Nanobody replacements against a YugN family protein

The target is a YugN family protein from Paenibacillus.

Target sequence: MIIENSGLIGLESDLAYLDEVTEDIGFVRWQWEYYRATYDLKFEANGEEYFLRINTRVKEGKLEKPDTILAVEAVYMGRASFPHGLDYDTPIPQPILNSATQKLNELKQALISA

Starting nanobody, numbered sequentially along the chain: EVQLVESGGGLVQAGGSLRLSCAASGSIGHIISRRWYRQAPGKQRELVASITGYGRIDYVDSVKGRFTISRDNAENTLYLQMNSLKPEDTAVYYCWDLQNNGVSYRYWGQGTQVTVSS

The predicted pose of the binder on its target:
Amino acid sequence: MIIENSGLIGLESDLAYLDEVTEDIGFVRWQWEYYRATYDLKFEANGEEYFLRINTRVKEGKLEKPDTILAVEAVYMGRASFPHGLDYDTPIPQPILNSATQKLNELKQALISA
Amino acid sequence: EVQLVESGGGLVQAGGSLRLSCAASGSIGHIISRRWYRQAPGKQRELVASITGYGRIDYVDSVKGRFTISRDNAENTLYLQMNSLKPEDTAVYYCWDLQNNGVSYRYWGQGTQVTVSS
């Protein structure tokens, strides 16, 4: 599912700060493109894996540099699909949605005053 | 609106020290990152030092061990302690903020001149 009203879309951070905040919350960063970075937070229920996924785009700099500026491009959630895809057809269990919402609120507090 | 004002620049002999300050005022949002940049005559502006909201500090290699970035969050003031100054450090020094307040804003100070004589 696409989370359009997260309040995160378009917010900027340098790579160093965003990595620290997301790691503290439990995200793992990876990239599939030169100018985009993806942050995934894993949830498990009933033998299934679900990810809260945050896509970012480079605005200034290069991904290897701590002063690179990233902007949040999209926030979505889905059931894990090999190797890095998300299944958007399977409903997300409500307890997982609640937990993901709490984690998004933690990220918002770190990027925007509460 | 946010205003950044640098101070502490001047003329100093090589090997000397200066302390730069950058006071932030106005409707200050959530500070994500704060930086010092410098621009020497005929050169592009370059990053010198940065500090994040969590306190992670990074320096350009040419100033490591000589310059120290710090902050006073209660006074919304950023500092750059510059020791063992070299003529190559001669530049206009600018402070810079990335702040979030619903949307992201970037602010620049007006700059302060540092001149290091040989």

All structures and binding changes here are computed predictions, not measurements.

1. Q: In the binder's CDR3, L98 packs against target E12 and S13. What does L98→N do?

A: The candidate is predicted to bind much more weakly than the starting design. It has no reliable pose, but a polar amide probably cannot replace leucine's packing against this strand.

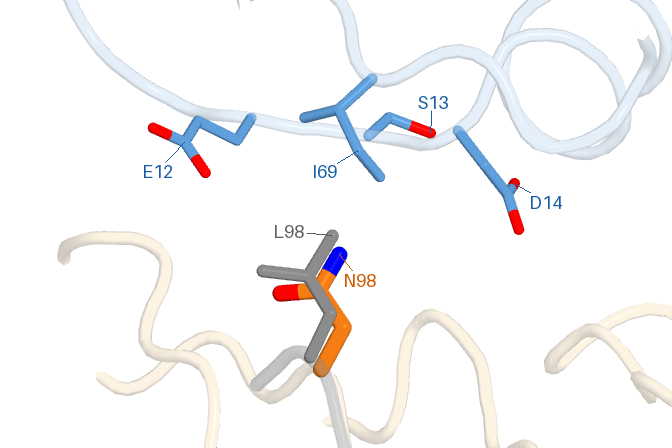
L98→N overlaid near target E12 and S13, with the old side chain gray, the new orange and target residues blue. Only one of the repeated predictions is pictured each time, with dashes for its possible hydrogen bonds; the description keeps to bonds found in a majority of the models.

2. Q: S104 in CDR3 touches target E12 and hydrogen-bonds to its backbone. How does S104→D fare?

A: Predicted binding is greatly reduced, and the pose is uncertain. Aspartate beside the target's glutamate likely brings charge repulsion.

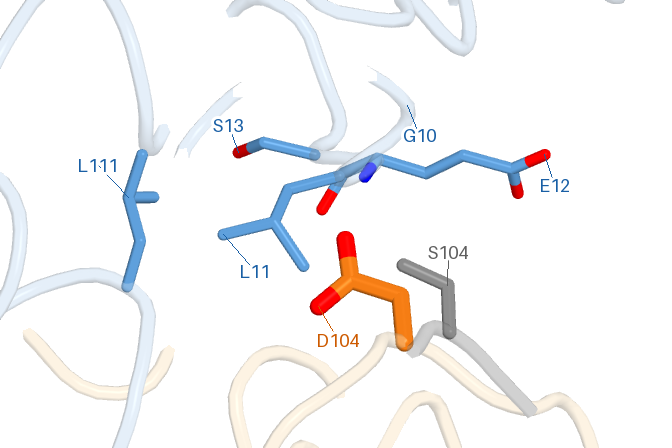
S104→D overlaid near target L11 and E12.

3. Q: In CDR3, V103 grazes target L11, while R106 forms salt bridges with target E12 and E60. What follows from V103→D/R106→Y?

A: Predicted binding falls sharply, with no dependable pose. Removing a positive charge and adding a negative one may suit this acidic patch poorly, though neither replacement is isolated.

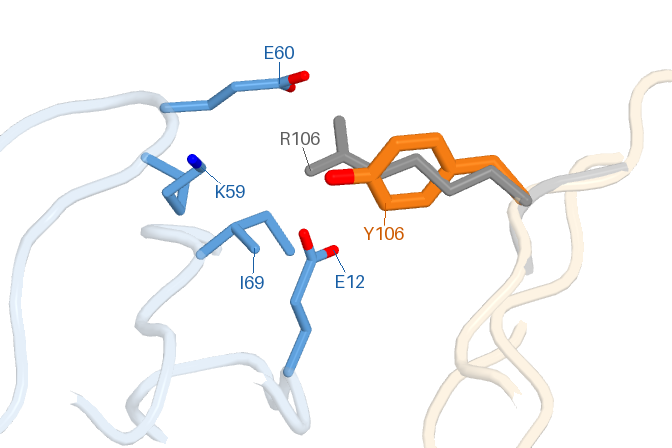
R106→Y overlaid near target E12 and E60.

4. Q: T52 in CDR2 rests on target Y17, and R106 pairs with the two target glutamates. What about T52→S/R106→F?

A: This pair is predicted to bind more weakly, and its placement is unresolved. Phenylalanine cannot hydrogen-bond to glutamate, and serine offers less packing surface; either could matter.

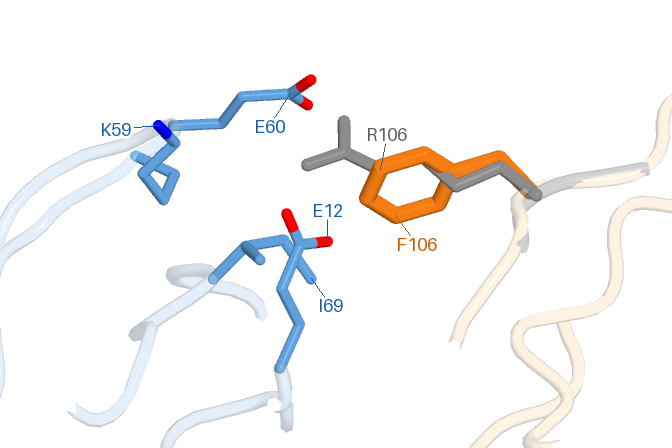
R106→F overlaid near target E12 and E60.

5. Q: What happens with R106→S alone, at the position that bridges to target E12 and E60?

A: Much weaker binding is predicted. No trustworthy pose emerges, but serine is probably too short to reach either carboxylate.

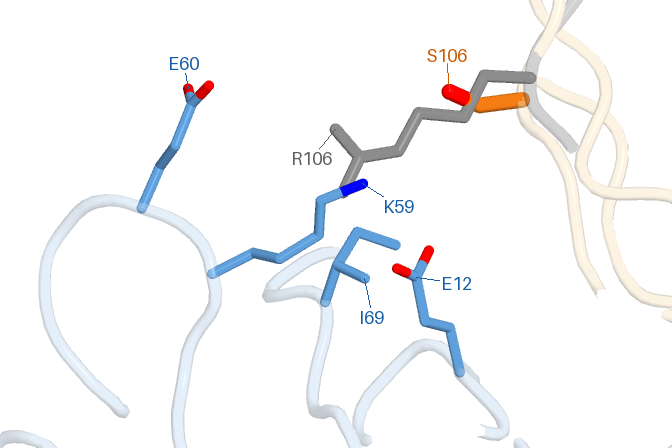
R106→S near target E12 and E60.

6. Q: Binder S104 bonds to the backbone of target E12, and R106 pairs with its side chain. How does S104→K/R106→K compare?

A: Predicted binding is reduced, without a settled pose. Positive charge alone is evidently not enough here, and side-chain shape may count too.

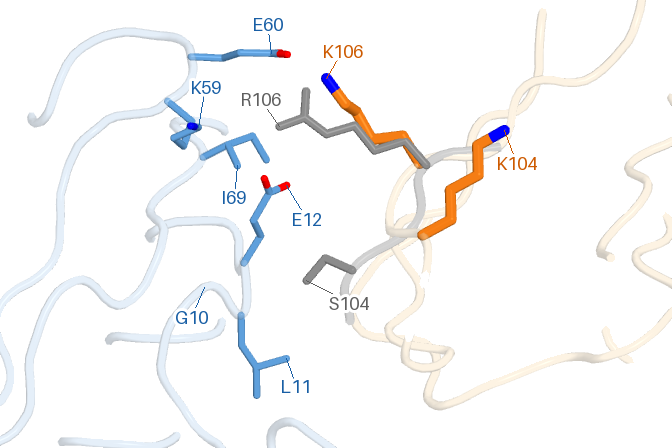
S104→K/R106→K overlaid near target E12 and E60.

7. Q: S33 in CDR1 hydrogen-bonds to target D14. What is the effect of S33→K?

A: The candidate is predicted to bind more weakly. Its pose is unclear; despite the complementary charge, lysine may be too long for the space.

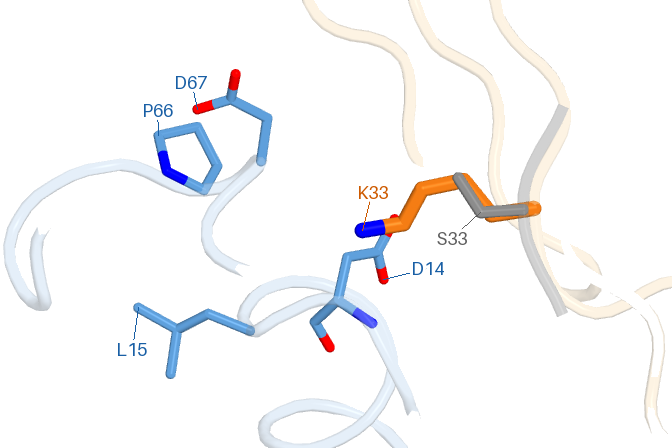
S33→K overlaid near target D14 and D67.

8. Q: I32 in CDR1 packs against target S13, Y17 and L111, and R106 bridges to target E12 and E60. What does I32→H/R106→H do?

A: Predicted binding is improved, making this the current lead. H32 hydrogen-bonds to the side chain and backbone of target D14, while H106 packs on and hydrogen-bonds to target E12. Binder Y54 gains a bond to D14, although binder H30 and S33 each lose one to the target. Compact polar rings may suit these acidic residues, but the credit cannot be divided.

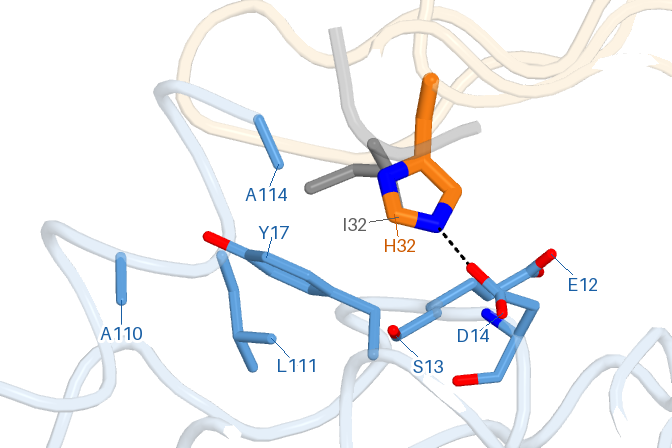
I32→H near target S13, D14 and Y17.

9. Q: In CDR3, G102 brushes target L11, and S104 touches target L11 and E12, bonding to the latter's backbone. How does G102→E/S104→R fare?

A: It is predicted to bind far more weakly than the current lead, with no credible pose. Two long, charged side chains may crowd the loop against the target strand.

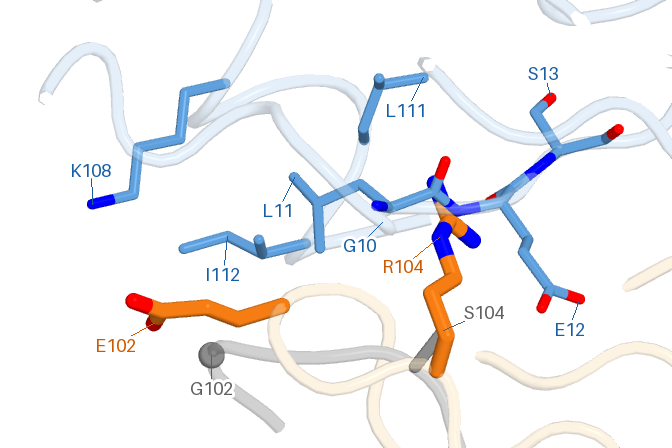
G102→E/S104→R overlaid near target L11 and E12.

10. Q: In CDR2, T52 now just reaches target D14, while Y54 bonds to D14 and packs against it and target Y17. What comes of T52→L/Y54→W?

A: Predicted binding is reduced. L52 touches target D14, P66 and D67, and W54 lies along target Y17, E20 and V21. Position 54 loses its bond to D14, and binder L98 leaves target I69, so the extra bulk may shift the binder unfavorably.

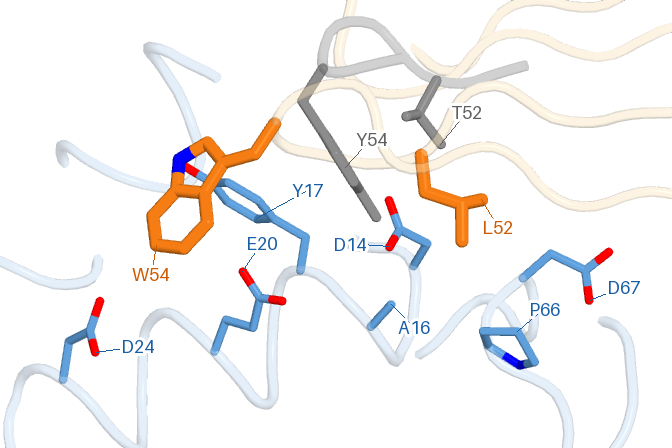
T52→L/Y54→W near target D14, Y17 and E20.

11. Q: Starting from the same Y54 contacts with target D14 and Y17, what does Y54→I do?

A: The candidate is predicted to bind more tightly and becomes the current lead. I54 packs against A16, Y17 and E20 on the target helix, while binder H32 trades its D14 bonds for one to the backbone of target L111. A compact hydrophobic group seems to fit this helix better than a large ring.

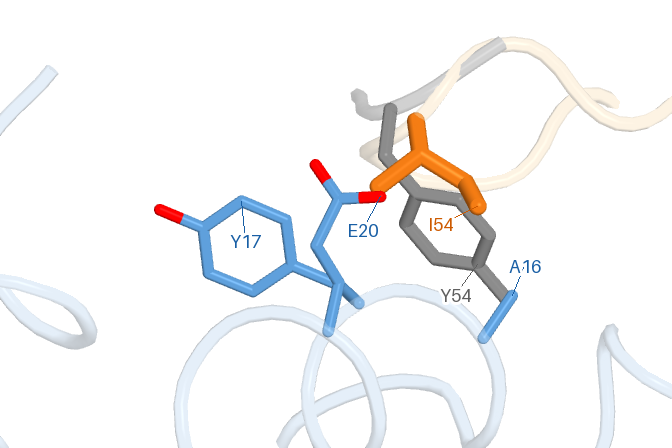
Y54→I, with the old binder overlaid on the new pose, near target A16, Y17 and E20.

12. Q: Binder H32 touches target Y17 and L111, bonding to the latter's backbone, whereas I57 in CDR2 makes no lasting contact. What about H32→I/I57→T?

A: Predicted binding is improved, and both replacements join the current lead alongside I54 and H106. The restored I32 packs against target S13 and Y17. Binder H30 regains its bond to the backbone of target A110, and binder S33 its bond to target D14. Isoleucine may seat CDR1 better, though T57, still out of steady contact, could contribute indirectly.

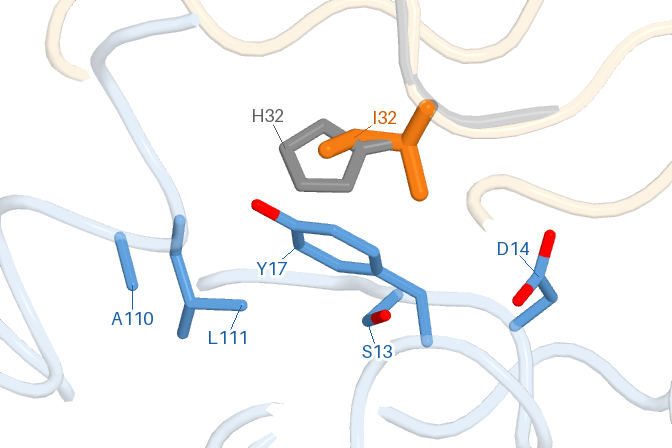
H32→I near target S13, Y17 and L111.

13. Q: With binder I32 against target S13 and Y17, how does I32→T compare?

A: Weaker binding is predicted. T32 keeps the Y17 contact but loses S13. The smaller side chain probably fills the site less well, despite a new salt bridge from binder R35 to target E60.

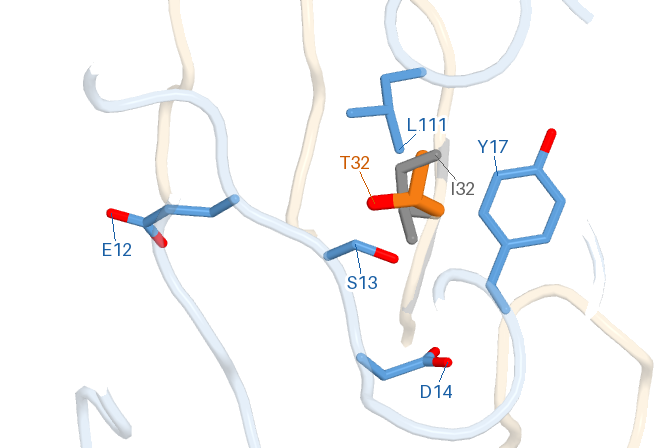
I32→T near target S13 and Y17.

14. Q: H30 in CDR1 packs against target Y17 and I112 through A114, bonding to the backbone of A110, L111 and S113. Binder I32 touches target S13 and Y17. What follows from H30→Y/I32→M?

A: Predicted binding is greatly reduced. Y30 moves to target E64 and K65, and M32 to target L15, A16, D19 and P66. This relocation suggests that CDR1 has lost its anchor at the target's C-terminus.

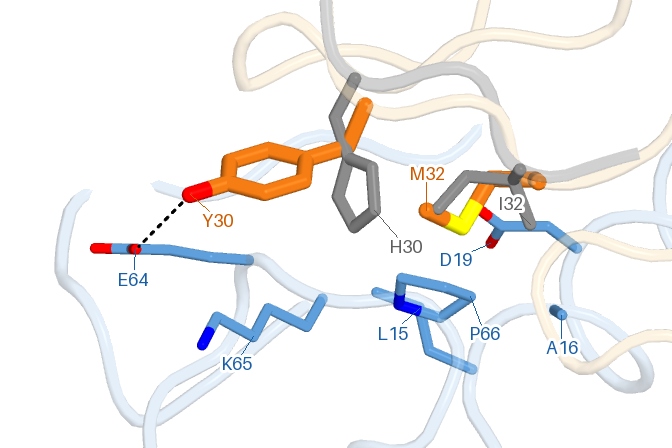
H30→Y/I32→M, with the old binder overlaid on the new pose, near target A16, E64, K65 and P66.

15. Q: Binder H30 holds the target's C-terminal backbone, and L98 packs against target E12, S13 and I69. What does H30→Y/L98→Y do?

A: The pair is predicted to bind much more weakly, and no clear pose forms. Tyrosine may disrupt histidine's bonds, overfill leucine's space, or both.

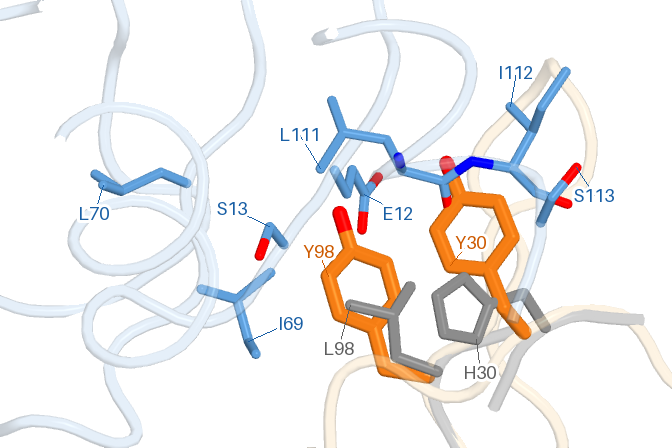
H30→Y/L98→Y overlaid near target E12, I69, L111 and S113.

16. Q: Binder V103 makes only glancing contact with target L11. How does V103→W fare?

A: Predicted binding drops steeply, leaving the pose undetermined. So light a contact does not explain this; tryptophan might distort CDR3.

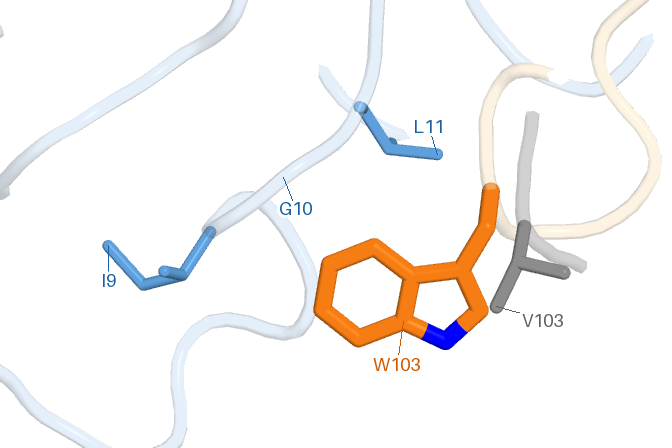
V103→W overlaid near target G10 and L11.

17. Q: In CDR2, the backbone of G53 bonds to target D14, and D58 forms a salt bridge with target K65 while close to like-charged target D67. What is the effect of G53→A/D58→Y?

A: It is predicted to bind more weakly. A53 keeps the backbone bond and touches target Y17, while Y58 packs against K65 and D67. Binder S33 loses D14, and binder I54 loses target E20. These losses and the missing salt bridge may outweigh any relief from repulsion.

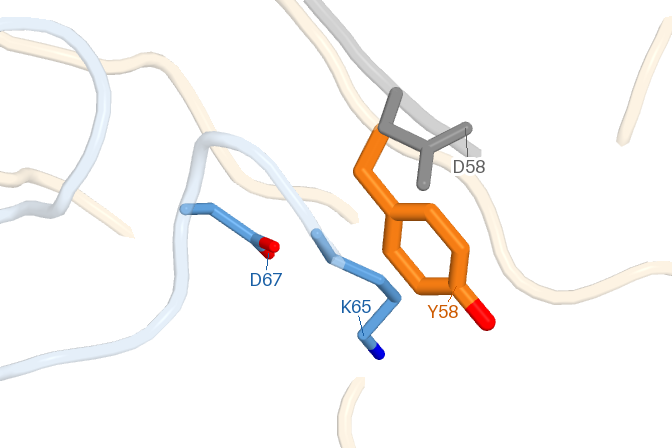
D58→Y near target K65 and D67.

18. Q: In CDR3, N100 bonds to the backbone of target E12 and L111 and packs against L111 and I112, which binder G102 skims. What comes of N100→S/G102→F?

A: Predicted binding is greatly reduced, with no convincing pose. Serine may be too short to span both backbone sites, and phenylalanine may hinder the loop's turn.

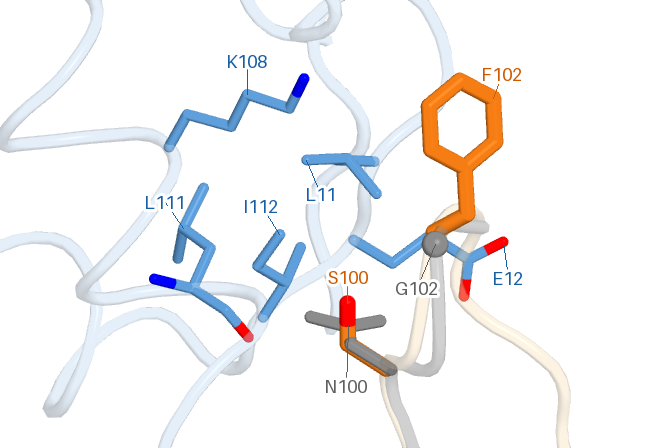
N100→S/G102→F overlaid near target E12, L111 and I112.

The best design is candidate 12, which carries Y54→I/I57→T/R106→H relative to the start and is predicted to bind much more tightly.

Final sequence: EVQLVESGGGLVQAGGSLRLSCAASGSIGHIISRRWYRQAPGKQRELVASITGIGRTDYVDSVKGRFTISRDNAENTLYLQMNSLKPEDTAVYYCWDLQNNGVSYHYWGQGTQVTVSS

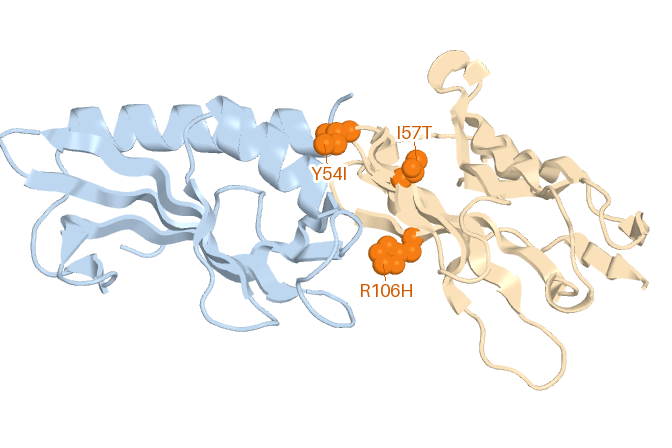
The final complex, with the target pale blue, the binder pale orange and side chains that differ from the start as orange spheres.

For this target, the predictions favor hydrogen bonds to exposed backbone, supported by moderately sized hydrophobic side chains. Binder H30 and N100 hold the target's C-terminal backbone, and N100 and S104 bond to the backbone of target E12. Binder I32, I54 and L98 supply packing around target S13, Y17 and I69.

The target's acidic side chains are best met by compact partners: binder S33 and the G53 backbone at D14, and H106 at E12, although histidine is never tried there alone. Binder D58 pairs with target K65.

The predictions disfavor adding lysine or arginine merely to match the target's charge, placing aspartate beside target E12, and shrinking binder positions 32 or 98 to polar residues. Every candidate introducing phenylalanine, tyrosine or tryptophan is also predicted to bind more weakly, though most of these carry a second replacement.